A nanobody against the UPF0225 protein CMO55_23845

Our target is CMO55_23845, a bacterial protein of the UPF0225 family, and the sequence here may be just one domain of it. The site spans helices, strands and neighbouring loops, and it mixes aromatic, aliphatic and charged side chains.

Here is the target: MSEIVCPCQSGKTYSLCCQPFHLAKAKPETAEQLMRSRYSAFALRLVDFLVTTTHPNSRSPRLKRDLEASIDETTWIGLEILKTSGGGSGDKTGKVEFVAKYRFGKDPKVLELHEHSRFRRFKGNWLYLDGKG

And here is the starting nanobody: EVQLLESGGGEVQPGGSLRLSCAASGFNTSDHHMSWYRQAPGKQREWVSEITDRGRTNYAESVKGRFTISRDNAKNTLYLQMSSLRAEDTAVYYCAKRSGNFGLAPRFHWGQGTLVTVKP

Computed backbone of the complex, before any changes:
Amino acid sequence: MSEIVCPCQSGKTYSLCCQPFHLAKAKPETAEQLMRSRYSAFALRLVDFLVTTTHPNSRSPRLKRDLEASIDETTWIGLEILKTSGGGSGDKTGKVEFVAKYRFGKDPKVLELHEHSRFRRFKGNWLYLDGKG
Amino acid sequence: EVQLLESGGGEVQPGGSLRLSCAASGFNTSDHHMSWYRQAPGKQREWVSEITDRGRTNYAESVKGRFTISRDNAKNTLYLQMSSLRAEDTAVYYCAKRSGNFGLAPRFHWGQGTLVTVKP
Repeated sequence: MSEIVCPCQSGKTYSLCCQPFHLAKAKPETAEQLMRSRYSAFALRLVDFLVTTTHPNSRSPRLKRDLEASIDETTWIGLEILKTSGGGSGDKTGKVEFVAKYRFGKDPKVLELHEHSRFRRFKGNWLYLDGKG
Repeated sequence: EVQLLESGGGEVQPGGSLRLSCAASGFNTSDHHMSWYRQAPGKQREWVSEITDRGRTNYAESVKGRFTISRDNAKNTLYLQMSSLRAEDTAVYYCAKRSGNFGLAPRFHWGQGTLVTVKP
């Protein structure tokens, strides 16, 4: 059986994990699902998904252009969710702490992005608000 | 406007020490991942060390135990204390700010560099 593993490291295939969200066949029900879907979108360079899942309060007019200019500079190679607070299906806000591993440009060094991310519902949808390391 | 100004480079004998400084303006170093890179003549720029916005530090294997990264948030300045210097440490050293959070792919802002020469 030939299956593509989801970039988000959930252990599921892409088609059973993040792809339905990327194809707009389903909506993330939790902040963690949204976070994983955004990680996979970075890994797969799905700029429009990243723009539309950014909360309007954090969505600059230049976000799409800035993402297009930068998204190919990184290669994402791992994700570990460390903690969640709130962000359940019945919540309006949530926080996810994670470490994502990546390489920048042609440098072979594996770098880490460690972030405490905030998520918030907007018109019923989980969206990324901001984060700190 | 983000600005990074390195200083403290110079000539030193093998086994010697130098402390590099990177004065930052236009942002607070405490809010960002900061790093040192270096580039020897004819070589690719290579990562040396990093300090995260939460203060965790990491080092390239080639410098581990000899170099120490730190910052002074009150002075908005990043440091690299280099000891037991070797000829292979000769390079232009660059301070780098990694911008952003998970809202945008990582981007780097670079200083102009400061030259470190380890002479026989």

Residues are numbered sequentially along each chain, with no antibody scheme. Nothing here is measured: structures and outcomes alike are computed predictions. Each trial makes replacements in the best binder so far, which we call the parent sequence.

In the first trial, G100S/A105G boosts predicted affinity for the target. Both positions lie in CDR3. The new serine brushes target L113 and E115, where glycine had no steady partner, while removing the alanine methyl gives up packing against target S70 and most contact with F42. Framework W110 gains target F104, and CDR2 loses some contacts. Glycine may let the loop settle more comfortably, but we cannot separate the two replacements. Both are carried forward.

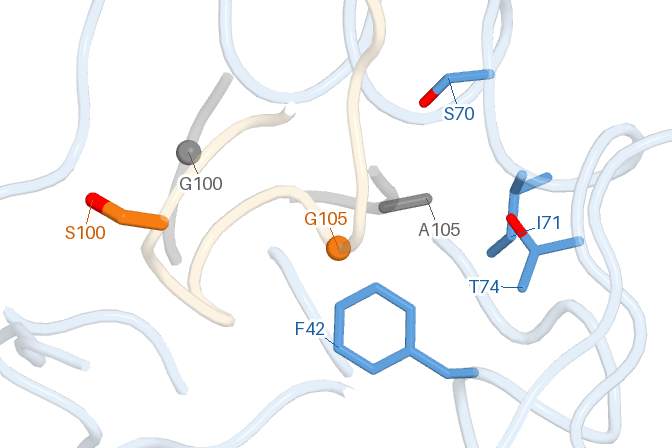
G100S/A105G near target F42, S70 and T74, with old side chains gray, new ones orange and target residues blue. The close-ups each come from a single predicted structure, whose polar contacts are dashed; a bond that most other predictions lack is treated as absent in the text.

Judged against the parent sequence, the F102V/P106Q/F108L variant's predicted hold is far looser. In the parent's CDR3, F102 fills a hydrophobic pocket of target M35, Y39, F42, W76, F98 and L113. Binder P106 rests on target T74, W76 and Y102, and binder F108 on target F104. The variant has no reliable placement, plausibly because it sheds so much nonpolar surface at once.

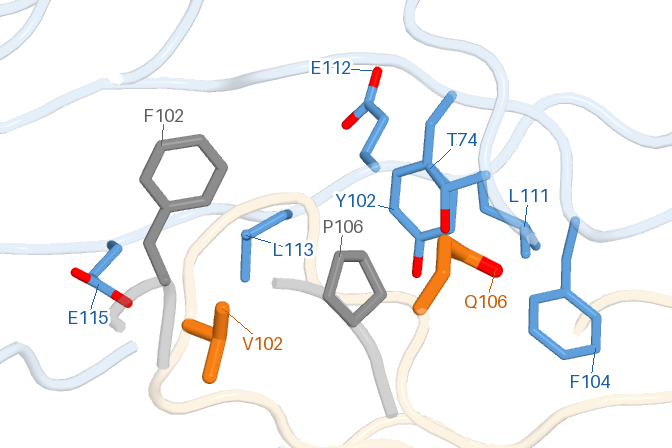
F102V/P106Q laid onto the parent's pose, near target T74, Y102 and L113.

Consider N101Y/F102Y/L104D/F108H. Relative to the parent sequence, predicted affinity is sharply lowered, and no convincing complex emerges. Binder L104 normally lies against target L63, D66 and L67, so aspartate would bring negative charge to two leucines and another acid. Tyrosine at binder 102 would also push a hydroxyl into the pocket. Either could contribute.

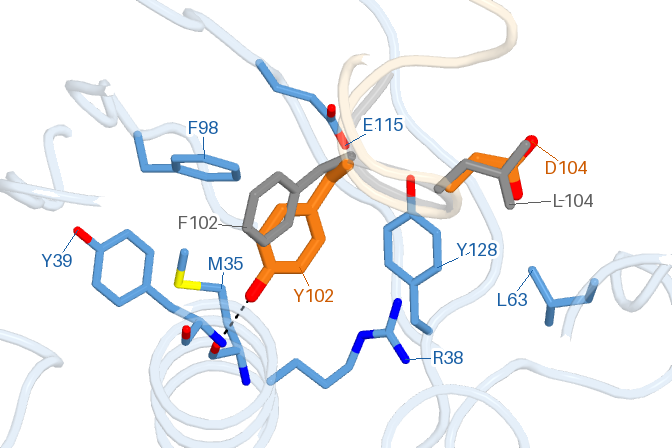
F102Y/L104D with target M35, Y39, L63 and F98.

Following N101T/F102Y/L104W/F108I, modelled binding is greatly reduced. The loop gains bulk at 102 and 104 and loses the ring that met target F104. Crowding is a reasonable guess, though the structure is too uncertain to show it.

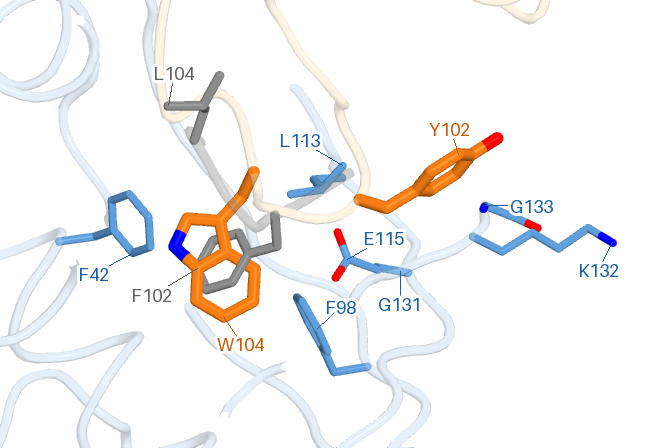
F102Y/L104W with target F42, F98, L113 and E115.

The N101T/F102M/L104F replacements leave predicted affinity about the same. Methionine, flexible and nonpolar, keeps much of the pocket, including target M35, F42, W76 and F98. Threonine makes the same light contacts as asparagine, and the new phenylalanine only skims target L63 and L67. The pocket apparently accepts a side chain without a ring. We keep the parent sequence.

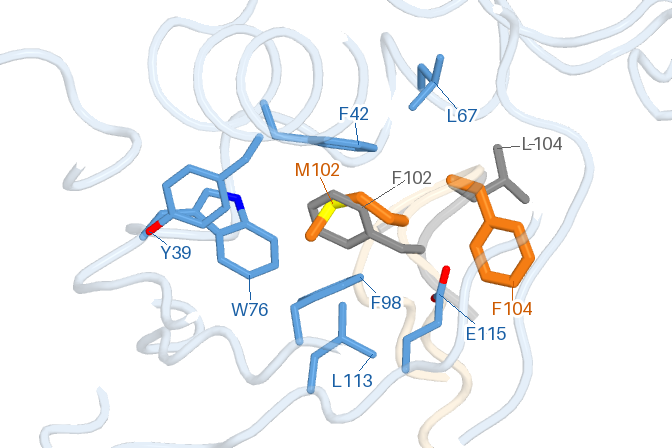
F102M/L104F among target F42, L67, W76 and F98.

Against the parent sequence, the T29F/T52S/F102P/P106Q variant's computed hold is much looser, with no dependable pose. The threonines, in CDR1 and CDR2, had no steady target contacts. Binder F102, however, both fills the pocket and hydrogen-bonds through its backbone to target E115 and Y128. Proline is short and lacks an amide hydrogen, so it could disrupt both roles.

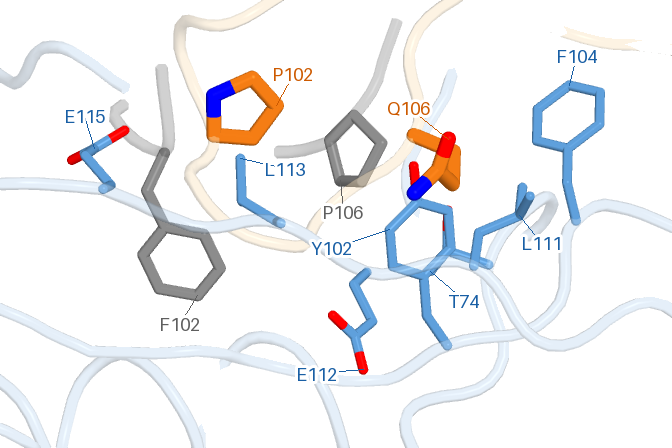
F102P/P106Q laid onto the parent's pose, near target T74, Y102 and E115.

Take N101W/G103M. Expected affinity falls far below that of the parent sequence. Binder N101 only grazed the target, while G103 made a backbone hydrogen bond to target Y128. Enlarging both neighbours of the pocket residue together may keep it from seating, but we have no trustworthy complex to check.

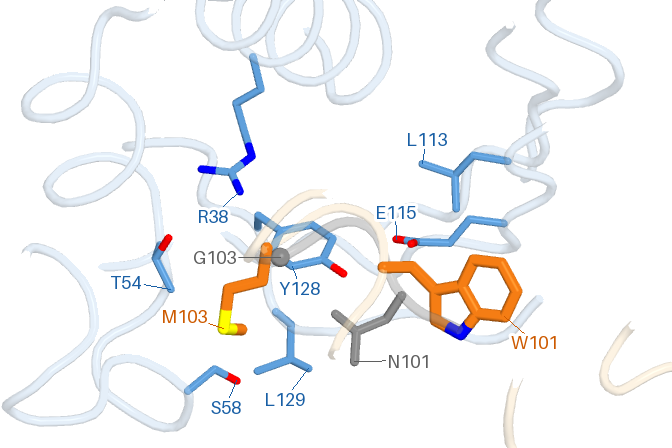
N101W/G103M with target R38, T54, E115 and Y128.

Following F102L/G103Q/L104I/P106Y, predicted binding is severely reduced. These replacements alter the pocket residue, put a polar side chain beside target Y128, and reshape the contacts with target L67 and W76. The binder cannot be placed with confidence, and no single cause stands out.

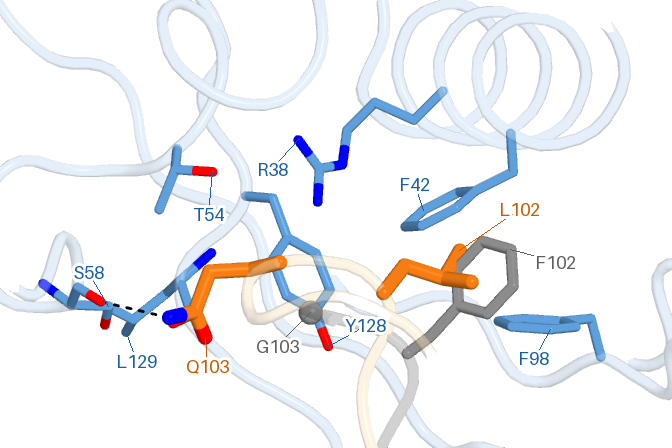
F102L/G103Q with target F42, T54, F98 and Y128.

The F102M/P106Q pair compromises predicted affinity. Glutamine keeps target T74 and W76 but loses Y102, and the binder shifts. Methionine now only grazes the pocket, and binder L104 loses its packing on target L63, D66 and L67, although binder W47 and R54 gain contacts. Since methionine was tolerated earlier, suspicion falls on the glutamine or on the pairing.

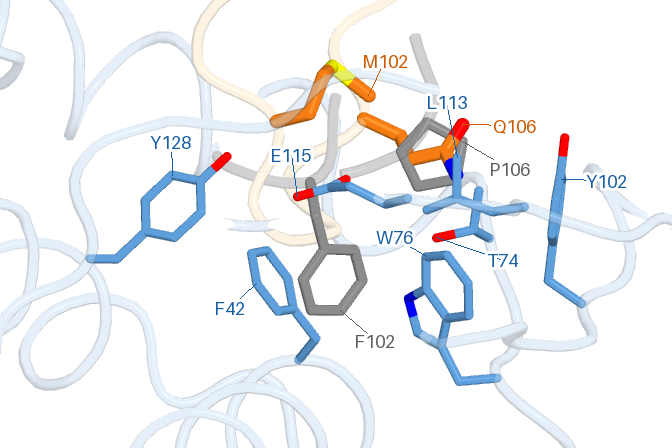
F102M/P106Q with target F42, T74, W76 and Y102.

Judged against the parent sequence, the R98M/F102Y variant's modelled hold is far looser, and its position is unresolved. Methionine cannot replace the hydrogen bond from CDR3's R98 to target Y102. Also, every variant with tyrosine at binder 102 has fared badly. That suggests the pocket dislikes the hydroxyl, though tyrosine never comes alone.

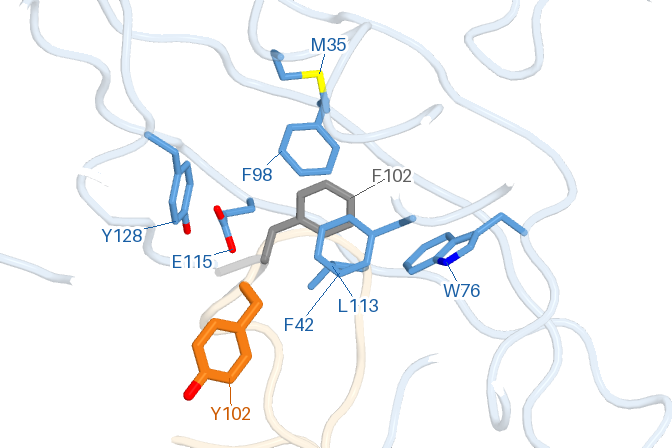
F102Y laid onto the parent's pose, among target M35, F42, W76 and F98.

Consider S100T/G105L. Relative to the parent sequence, computed affinity is greatly lowered. The serine and glycine touch the target only lightly, so lost contacts hardly explain why the complex becomes so uncertain. Perhaps the loop needs glycine's flexibility near target F42, or lacks room for branched side chains here.

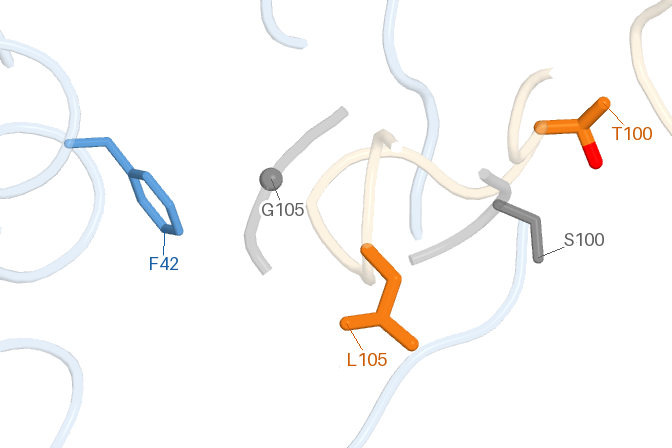
S100T/G105L laid onto the parent's pose, beside target F42.

Following N58D/F102M/G103L, predicted binding is enhanced. In CDR2, aspartate forms a salt bridge with target K109, where asparagine had no steady partner. Methionine occupies the pocket, with backbone hydrogen bonds to target R38 and E115. Leucine keeps glycine's backbone bond to target Y128 and adds packing against it and target T54 and L63. The charge pair and the added nonpolar contact may both help, but neither is isolated. This becomes the parent sequence.

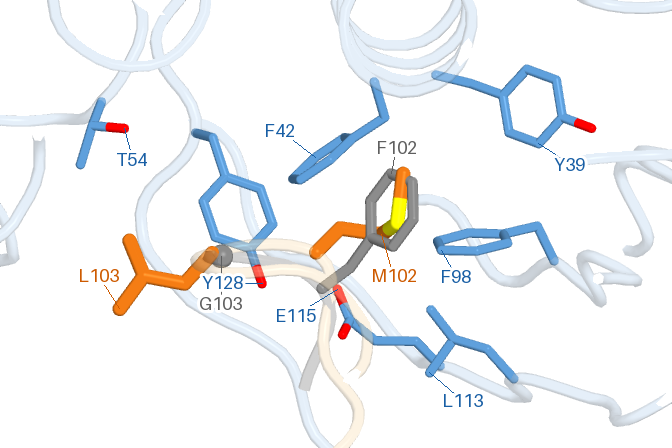
F102M/G103L among target Y39, F42, T54 and Y128.

The S99D/L104T/P106R replacements leave expected affinity roughly unchanged. In CDR3, aspartate gains a faint contact with target L113, and threonine sits more lightly on target L63 and L67 than leucine did. Arginine trades proline's packing for a backbone hydrogen bond to target S70, while approaching the like-charged target R62. Binder E50 gains a salt bridge to target K109 and binder N101 engages target E115 and G131, but contacts with target Y128 thin out. Gains and losses seem to cancel, and the parent sequence stays.

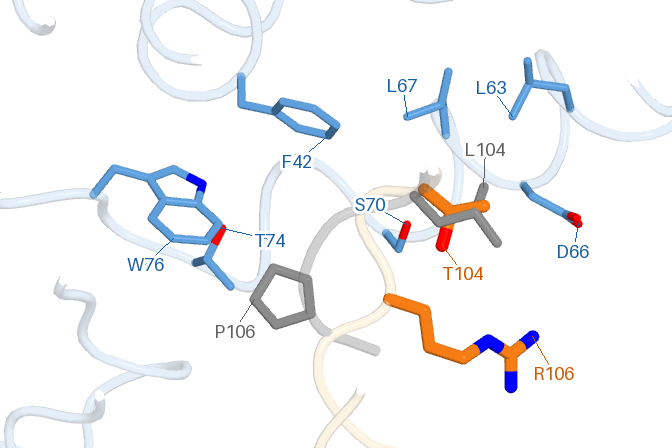
L104T/P106R with target L63, L67, S70 and W76.

Against the parent sequence, the N28T/R54S/L104T/P106R variant's predicted hold is firmer. The CDR3 replacements behave much as they just did, with the same gains at binder E50 and N101. This time S99 is retained, and the CDR1 and CDR2 replacements sit at positions with no steady target contact before or after. The contacts therefore do not explain the different outcome. All four replacements are carried forward.

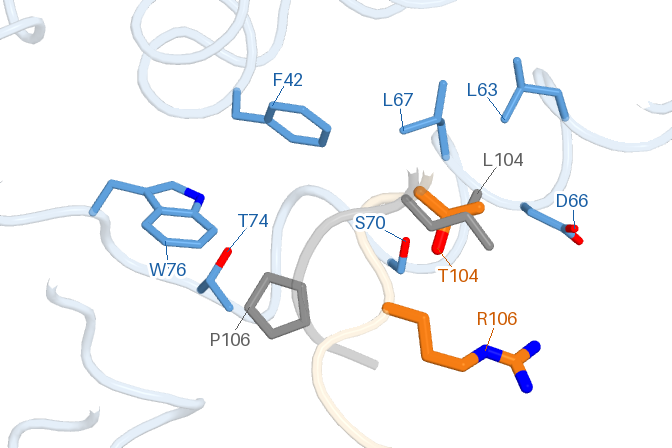
L104T/P106R with target F42, L63, S70 and T74.

Take R98G/L103D. Relative to the new parent sequence, predicted affinity is steeply lowered, and no credible pose remains. Binder R98 made only light contacts here, while L103 leaned on target Y128. Burying a carboxylate against that ring is probably costly, and glycine may also loosen the base of the loop.

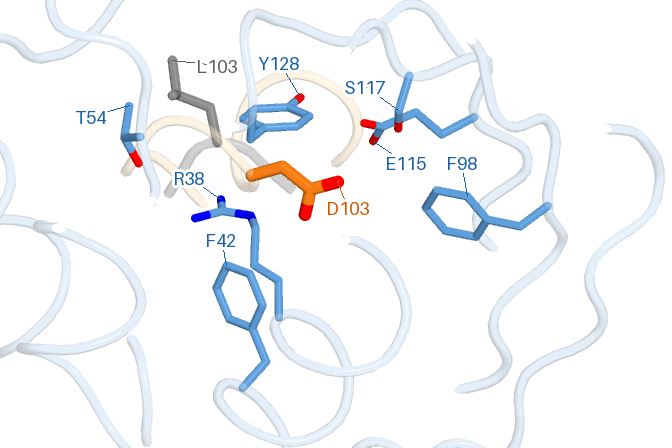
L103D with target R38, T54, E115 and Y128.

Following E50Q/M102V/G105T/F108W, computed binding is greatly reduced, leaving no clear arrangement to inspect. Glutamine removes a CDR2 charge that paired with target K109, and valine is probably too short for the pocket. Threonine may strain a backbone that bonded to target S70, while tryptophan adds bulk against target F104 and L111. Any of these could matter.

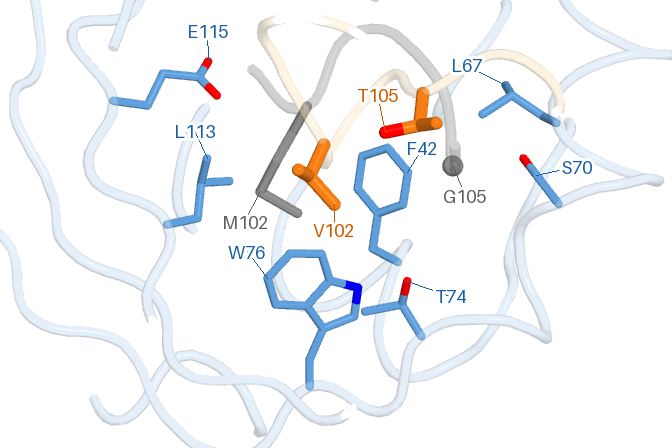
M102V/G105T with target F42, S70, W76 and L113.

The S100F/N101D/G105E/F108Y replacements badly compromise predicted affinity. Binder N101 lay against target E115, so aspartate could set acid against acid. The small residues at 100 and 105 also become large ones, and the ring at 108 gains a hydroxyl. Without a reliable structure, repulsion and crowding remain inferences.

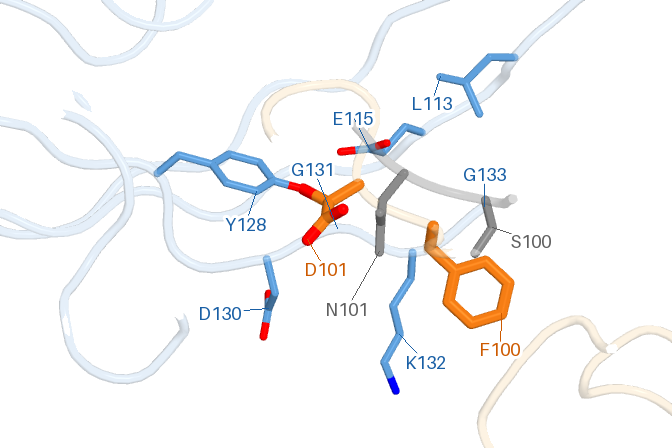
S100F/N101D with target L113, E115, D130 and G131.

The best design overall thus carries N28T/R54S/N58D/G100S/F102M/G103L/L104T/A105G/P106R. It is predicted to bind far better than the starting nanobody, with moderate confidence in its interface.

Here is its sequence: EVQLLESGGGEVQPGGSLRLSCAASGFTTSDHHMSWYRQAPGKQREWVSEITDSGRTDYAESVKGRFTISRDNAKNTLYLQMSSLRAEDTAVYYCAKRSSNMLTGRRFHWGQGTLVTVKP

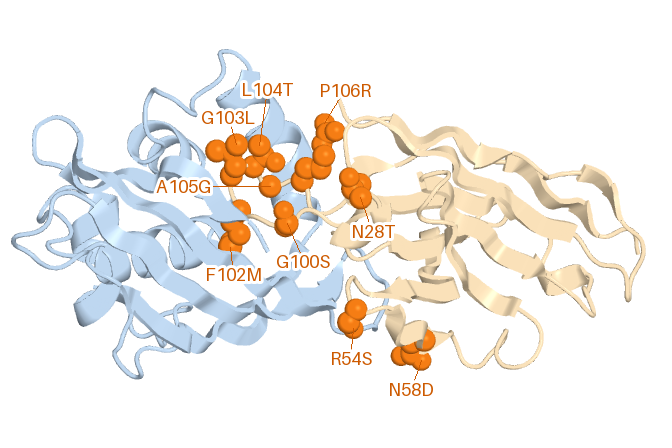
The whole final complex, with the target pale blue, the binder pale orange and side chains that differ from the start as orange spheres.

So what does this target want? The predictions favor a CDR3 that puts methionine or phenylalanine at 102 into the pocket around target F42, W76 and F98, with its backbone bonded to target E115. Around that anchor they favor serine at 100, asparagine at 101, leucine at 103 against target Y128, and glycine at 105. Binder R107 covers target T74, W76 and Y102 in the final model, which may be why proline at 106 can go, while binder F108 and W110 meet target F104. Outside CDR3, acids at 50 and 58 pair with target K109.

The predictions disfavor variants with valine, proline or tyrosine at binder 102, aspartate at 101, 103 or 104, larger residues at 105, glutamine at 106, or replacements of F108. These all come in combinations, so take them as cautions whose individual costs remain unknown.